# Side-chain swaps in a nanobody against a Mortierella HPt domain

The binder covers a helical surface of an HPt domain-containing protein from an unclassified Mortierella. This surface runs from an acidic stretch near the N-terminus, past exposed hydrophobic and amide side chains, to a leucine and a phenylalanine further along the chain. All structures and changes in binding described here come from computation, not experiment.

Target sequence: MDDEDEFSKNLVHNYFEQAQSAFDDMDAAMSSSDLAALSRLGHFLKGSSAQLGVLKVKASCEKLQYYGQGKDAQGQHSHISNEEAEKQIRILLVQMRREYDEAESYLRDFYREESPLSQE

Starting nanobody (VHH): QVQLVESGGGLVQAGGSLRLSCAASGSISKILLMGWYRQAPGKQRELVAAITGSDGTKYADSVKGRFTISRDNAKNTVYLQMNSLKPGDTAVYYCNLLLVRGYEQLDYWGQGTQVTVSS

The predicted pose of the binder on its target:
């Protein structure tokens, strides 16, 4: 493994830490109906995912950002109710977690690593 | 706020060495990257070297084997050891710091330090 592989691996590990924190905080924000927090979390994870080419998570985070702003999935102003936004976000978070788990598995396999949660 | 202060630039003969330092002060959160960029007259700013918060490094092809980036975690300082300097290394060198604070990435730049390599 050369130095540039270690550089990339460090960025990926930071992404894993940041993504886990973001998902935990998304769950907390859902419990408190904090749509603004959900939009900020979507914006953050969208950028982090784009940096690493994790395109499915990026796309889902963009929708989360829009729903948290009261927009539709395409980012158009739609004046959807907070209740409808929360419903859509709840569905979306299930999909985002699956997409993220797939990406994490791929990246760990690429670097020949196990998930931190499975390592003892 | 964060401030970056570069030092160590100057005039040196080809083949010589310089060591650049960049000290970060202020509200320092999690460091994602620290690095050095350079800009010669009439050219775009280019990456020279970067180091992650876990000490992974990356170098431009033109400086590999001659330049070494390192950091001092306790002082929030990044160093660039520049050996075997060539006139083509002449540029203003800028320190860069990429922080993560909450769910934001914050990008800070120093004011630059001149490196001039005479033939």
């Amino acid at each position: 493994m050369d130095d540039e592989d270690e550089f990339s691996k460090n960025l990926v590990h930071n992404y894993f830490e940041q993504a886990q924190s973001a998902f935990d905080d998304m769950d907390a924000a859902m419990s408190s109906s904090d749509l603004a927090a959900l939009s900020r979390l979507g914006h953050f994870l969208k950028g982090s995912s784009a940096q690493l080419g994790v395109l499915k998570v990026k796309a889902s985070c963009e929708k989360l950002q829009y729903y948290g702003q009261g927009k539709d999935a395409q980012g158009q102003h739609s004046h959807i109710s907070n209740e409808e936004a929360e419903k859509q976000i709840r569905i979306l978070l299930v999909q985002m977690r699956r997409e993220y788990d797939e990406a994490e598995s791929y990246l760990r396999d690429f670097y020949r690593e196990e998930s931190p949660l499975s390592q003892e | 706020q964060v401030q970056l202060v570069e030092s160590g630039g100057g005039l040196v003969q080809a083949g010589g060495s310089l060591r650049l330092s960049c000290a970060a002060s202020g509200s320092i959160s999690k460091i994602l990257l620290m690095g050095w960029y350079r800009q010669a007259p009439g050219k775009q700013r280019e990456l020279v070297a970067a180091i992650t918060g876990s000490d992974g490094t990356k170098y431009a092809d033109s400086v590999k084997g001659r330049f070494t980036i390192s950091r001092d975690n306790a002082k929030n300082t990044v160093y660039l050891q520049m050996n075997s300097l060539k006139p083509g290394d002449t540029a203003v060198y800028y320190c860069n710091l990429l922080l993560v604070r909450g769910y934001e990435q914050l990008d800070y730049w120093g004011q630059g330090t001149q490196v001039t390599v005479s033939s």

Residues are numbered sequentially along each chain, not by an antibody scheme. At the start, the binder's CDR1 and CDR2 cover target F7, N10, L11 and N14, while CDR3 reaches target S21, A22, D25, L41, F44 and Q51. Binder K30 and K64 form salt bridges with target E17 and E4, respectively. Swaps are always in the binder, and each variant is compared with the template, the best design up to that point.

## 1. T57I

With T57I, predicted binding stays about the same. In CDR2, T57 only grazes target D3, E4 and F7, and isoleucine likewise grazes D3 and F7. Such a peripheral position probably gains little from added hydrophobicity. The template keeps T57.

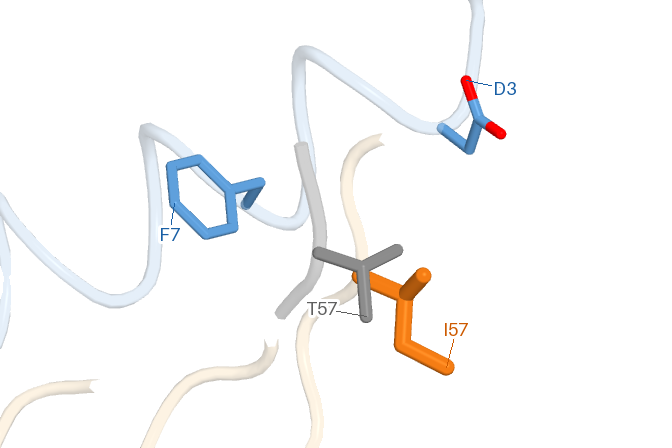
T57I near target D3 and F7, with the old side chain gray, the new one orange and target residues blue. Only one of the repeated predictions is pictured each time, with dashes for its possible hydrogen bonds; the text follows the consensus of the predictions, so the two can differ.

## 2. E104W

The E104W variant is predicted to bind far less tightly than the template. E104, in CDR3, only brushes target F44, yet with tryptophan no reliable complex is modelled. So faint a contact does not explain the loss, although the bulky ring might disturb the loop.

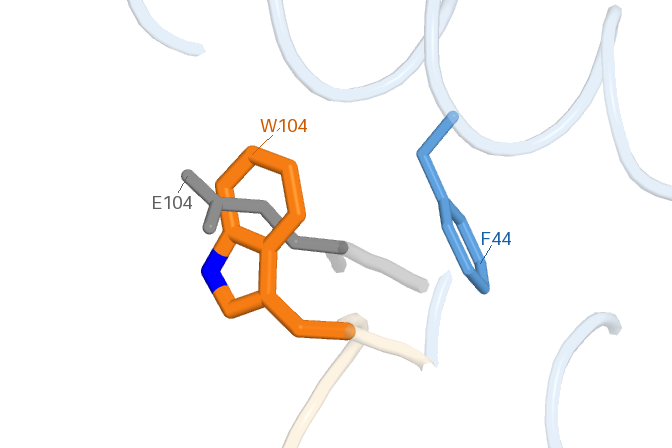
E104W beside target F44.

## 3. T52V

T52V probably binds much worse, according to the calculation. T52, in CDR2, rests against target F7 and N10 and hydrogen-bonds to N10; the variant has no dependable binding arrangement. Valine keeps threonine's shape but replaces its hydroxyl with a methyl, which points to the hydrogen bond as the important feature.

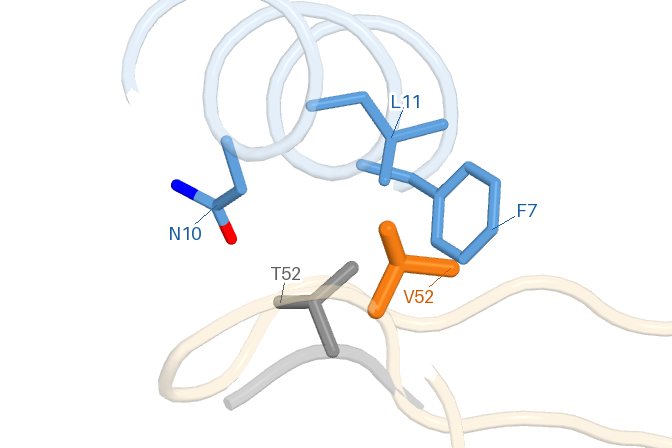
T52V overlaid on the template complex, with target F7, N10 and L11.

## 4. L33V

According to the prediction, L33V makes the binder better at holding the target. In CDR1, leucine touches both target F7 and L11, whereas valine retains only F7. The contacts alone do not account for the gain, but a shorter side chain may seat more easily against the aromatic ring. L33V enters the template.

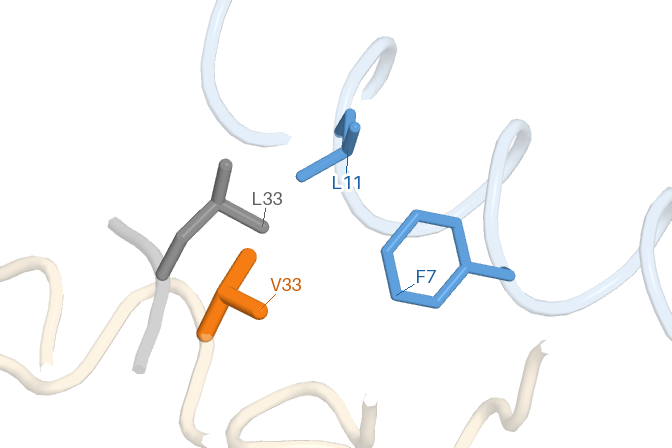
L33V with target F7 and L11.

## 5. T52R

For T52R, the computed result is much poorer binding. Threonine's contacts with target F7 and N10 give way to a complex that cannot be placed with confidence. Arginine can donate hydrogen bonds but is long and charged. Together with T52V, this suggests a need for both small size and a hydroxyl.

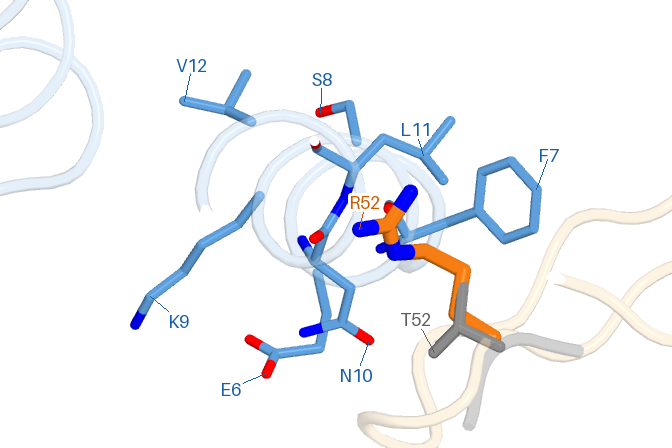
T52R overlaid on the template complex, with the target stretch from E6 to V12.

## 6. Y103G

With Y103G, predicted binding worsens sharply. This CDR3 tyrosine lies against target S21, A22, D25, L41 and F44, and hydrogen-bonds to D25 and the backbone of S21 and A22. Glycine offers neither ring nor hydroxyl, and no convincing complex forms. The tyrosine appears to anchor this end of the interface.

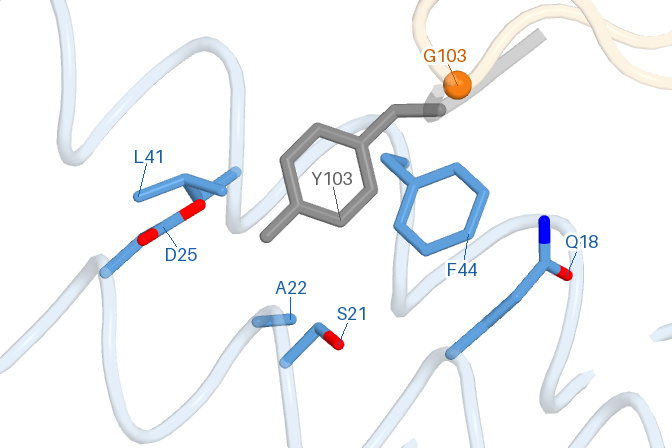
Y103G overlaid on the template complex, with target Q18, S21, A22, D25, L41 and F44.

## 7. G56A

The G56A variant is expected to bind about as tightly as the template. In CDR2, glycine's backbone hydrogen bond to target N10 is replaced by alanine packing against E6, F7 and N10. Elsewhere, binder L32 loses target L11, binder Y103 loses its bond to the A22 backbone, and binder D61 approaches the like-charged target E4. Gains and losses seem to cancel, and G56 stays.

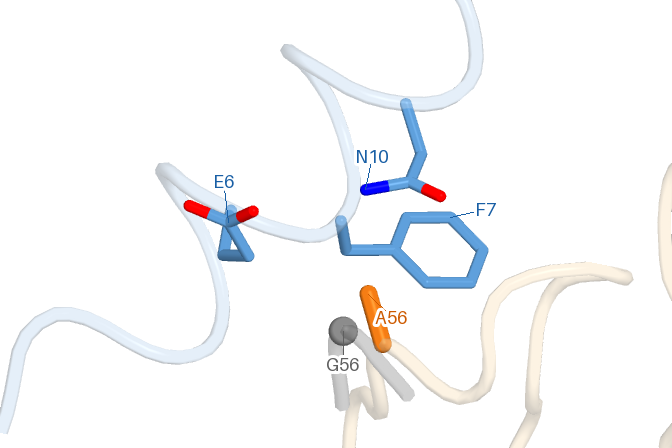
G56A with target E6, F7 and N10.

## 8. L32Q/S54L

The L32Q/S54L variant binds far worse in the prediction. In the template, L32 of CDR1 contacts target L11 and N14, while S54 of CDR2 just reaches N10. The variant has no trustworthy placement. One swap makes a packing residue polar and the other puts a hydrophobe beside an amide; their effects cannot be separated.

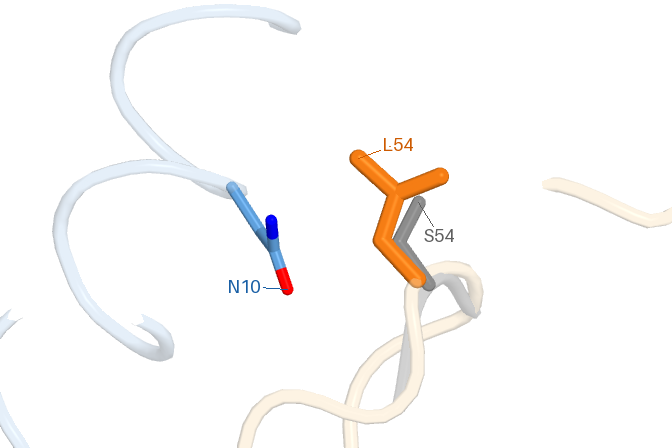
The S54L swap overlaid on the template complex, with target N10.

## 9. I51L/K58W

I51L/K58W is predicted to make the binder much worse at holding the target. Both positions are in CDR2, where I51 skims target F7 and K58 lies along E4 and F7. No reliable complex results. Tryptophan removes a positive charge near an acidic patch, while leucine might alter the loop's support, and either could be responsible.

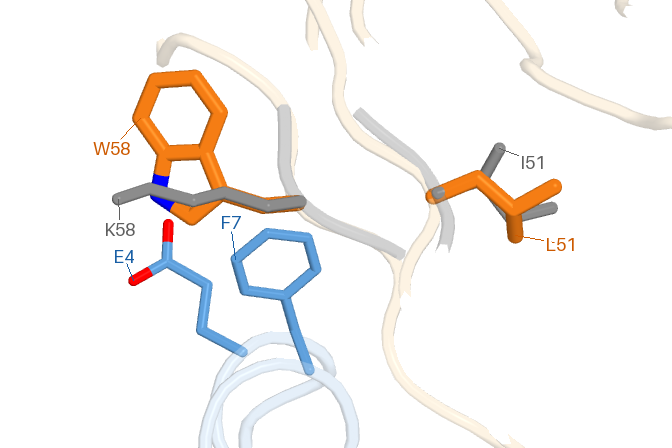
I51L/K58W overlaid on the template complex, with target E4 and F7.

## 10. L32I

The computed outcome of L32I is improved binding. Isoleucine keeps leucine's contact with target N14 but gives up L11. Meanwhile binder V100 gains contact with target F44, and binder Y103 loses its bond to the A22 backbone. Branching closer to the backbone may let the binder settle slightly differently, to the benefit of CDR3. L32I joins L33V in the template.

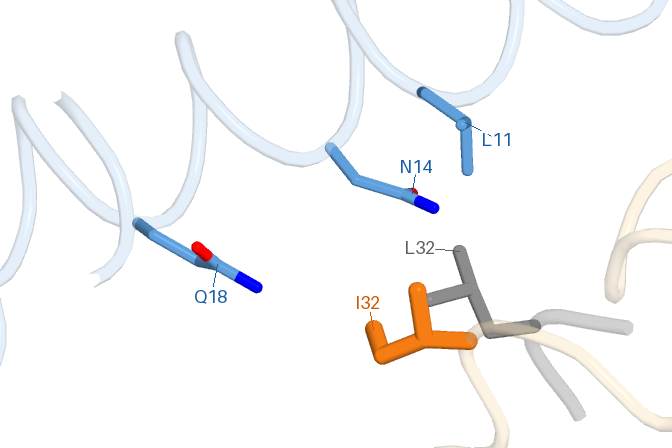
L32I with target L11, N14 and Q18.

## 11. I32A

With I32A, predicted binding falls steeply. Isoleucine rests on target N14, whereas the alanine variant finds no well-defined position on the target. A lone methyl is probably too small to fill the space that leucine or isoleucine occupies.

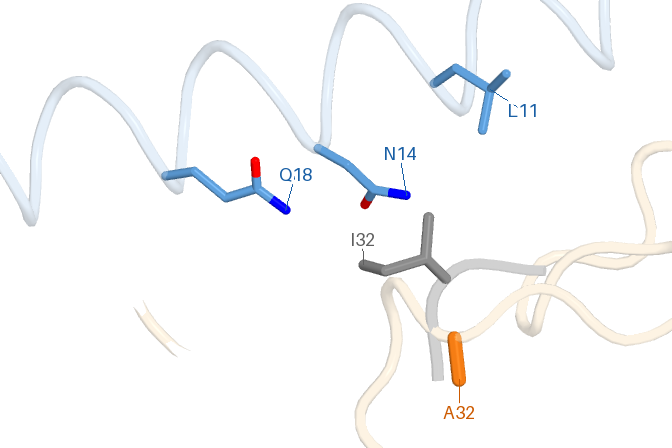
I32A overlaid on the template complex, with target L11, N14 and Q18.

## 12. I32K/K58A

The I32K/K58A variant is predicted to bind much less tightly than the template. The swaps put a charge where I32 meets target N14 and remove the long side chain with which K58 covers target E4 and F7. The modelled complex is unreliable, and this variant alone cannot apportion the loss.

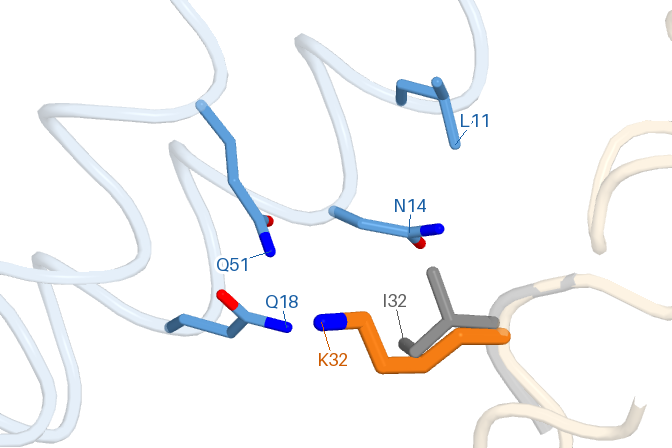
The I32K swap overlaid on the template complex, with target L11, N14, Q18 and Q51.

## 13. K58H

K58H probably binds far worse, by the calculation. Lysine runs alongside target E4 and F7, but histidine yields no credible binding arrangement. This isolates position 58 as sensitive. Histidine, tryptophan and alanine all lack lysine's combination of flexible hydrocarbon chain and full positive charge, which plausibly suits an aromatic ring beside an acid.

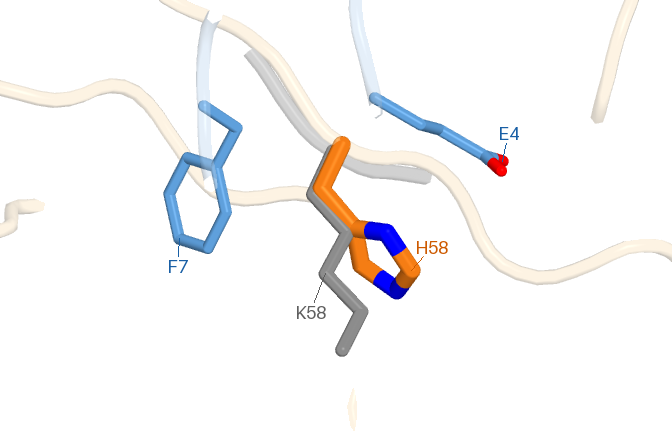
K58H with target E4 and F7.

## 14. I51P

According to the prediction, I51P greatly weakens the binder's hold. I51 makes only marginal contact with target F7, yet the variant cannot be positioned reliably. The cause may be structural, since proline restricts the backbone and removes its amide hydrogen immediately before binder T52.

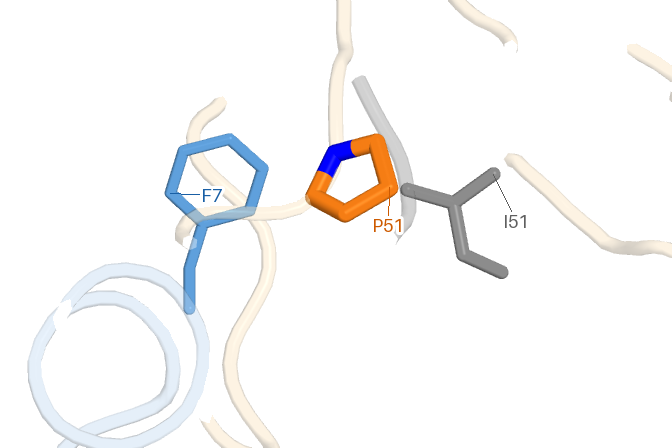
I51P overlaid on the template complex, with target F7.

## 15. V100A

For V100A, the prediction is poorer binding. In CDR3, valine sits against target F44, while alanine merely brushes Q18. Binder Q105 also loses its hydrogen bond to target Q51, although binder Y103 regains its bond to the A22 backbone. That recovery seems insufficient to offset the lost packing and polar contact, and V100 stays.

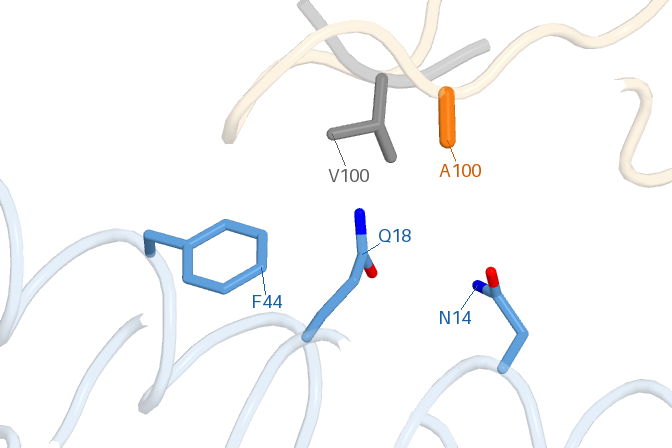
V100A with target N14, Q18 and F44.

## 16. I32K

With I32K alone, predicted binding worsens. Lysine trades isoleucine's contact with target N14 for packing on L11 and a hydrogen bond to Q51. The new bond apparently does not compensate for putting a flexible, charged residue in a hydrophobe's place. The drop is smaller than for I32K/K58A, suggesting that K58A added to that loss.

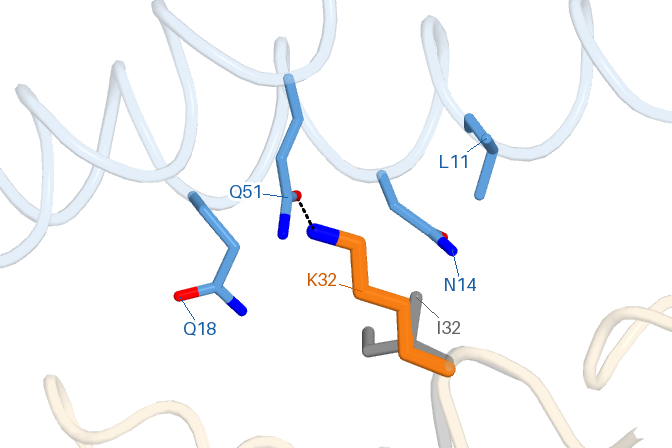
I32K with target L11, N14, Q18 and Q51.

## 17. S54Q/G102N

The S54Q/G102N variant is predicted to bind more tightly than the template. In CDR2, S54 hardly reaches target N10, whereas glutamine lies against it and hydrogen-bonds to N14. In CDR3, G102 has no persistent target contact, while N102 makes a hydrogen bond with target R40 that involves the backbone. Both add polar contacts that could help, but neither is tested alone. The pair is carried forward.

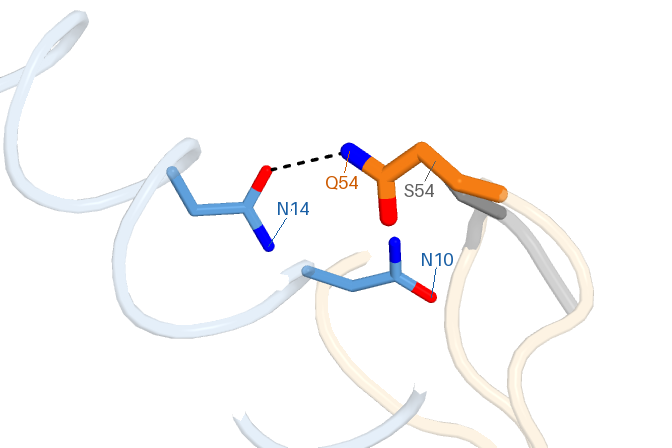
The S54Q swap with target N10 and N14.

## The final design

The best design is L32I/L33V/S54Q/G102N. It is predicted to bind far better than the starting nanobody, with a confidently modelled interface.

Final sequence: QVQLVESGGGLVQAGGSLRLSCAASGSISKIIVMGWYRQAPGKQRELVAAITGQDGTKYADSVKGRFTISRDNAKNTVYLQMNSLKPGDTAVYYCNLLLVRNYEQLDYWGQGTQVTVSS

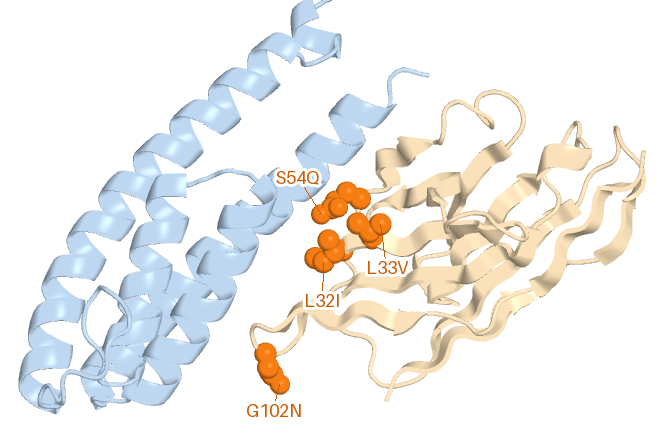
The final complex, with the target pale blue, the binder pale orange and side chains that differ from the start as orange spheres.

## What the target wants from a binder

Around target F7, N10 and N14, the predictions favor closely fitted side chains: a small hydroxyl-bearing threonine at binder position 52, valine at 33 and isoleucine at 32. Lysine is preferred at 58, beside target E4 and F7, and binder K30 and K64 maintain salt bridges to target E17 and E4.

At the other end, they favor tyrosine at binder position 103, which combines broad packing with hydrogen bonds to target S21 and D25. Valine at 100 covers target F44, and binder Q105 bonds to target Q51. Amide side chains at binder positions 54 and 102 are favored as a pair, while G56A and T57I make little difference.

The predictions argue against removing the hydroxyl at 52, trimming 32, 100 or 103, placing a long charged residue at 32 or 52, and replacing K58. Even positions with little target contact can be sensitive, as proline at 51 and tryptophan at 104 show. Extra contacts are not always rewarded: both favorable CDR1 swaps give up contact with target L11.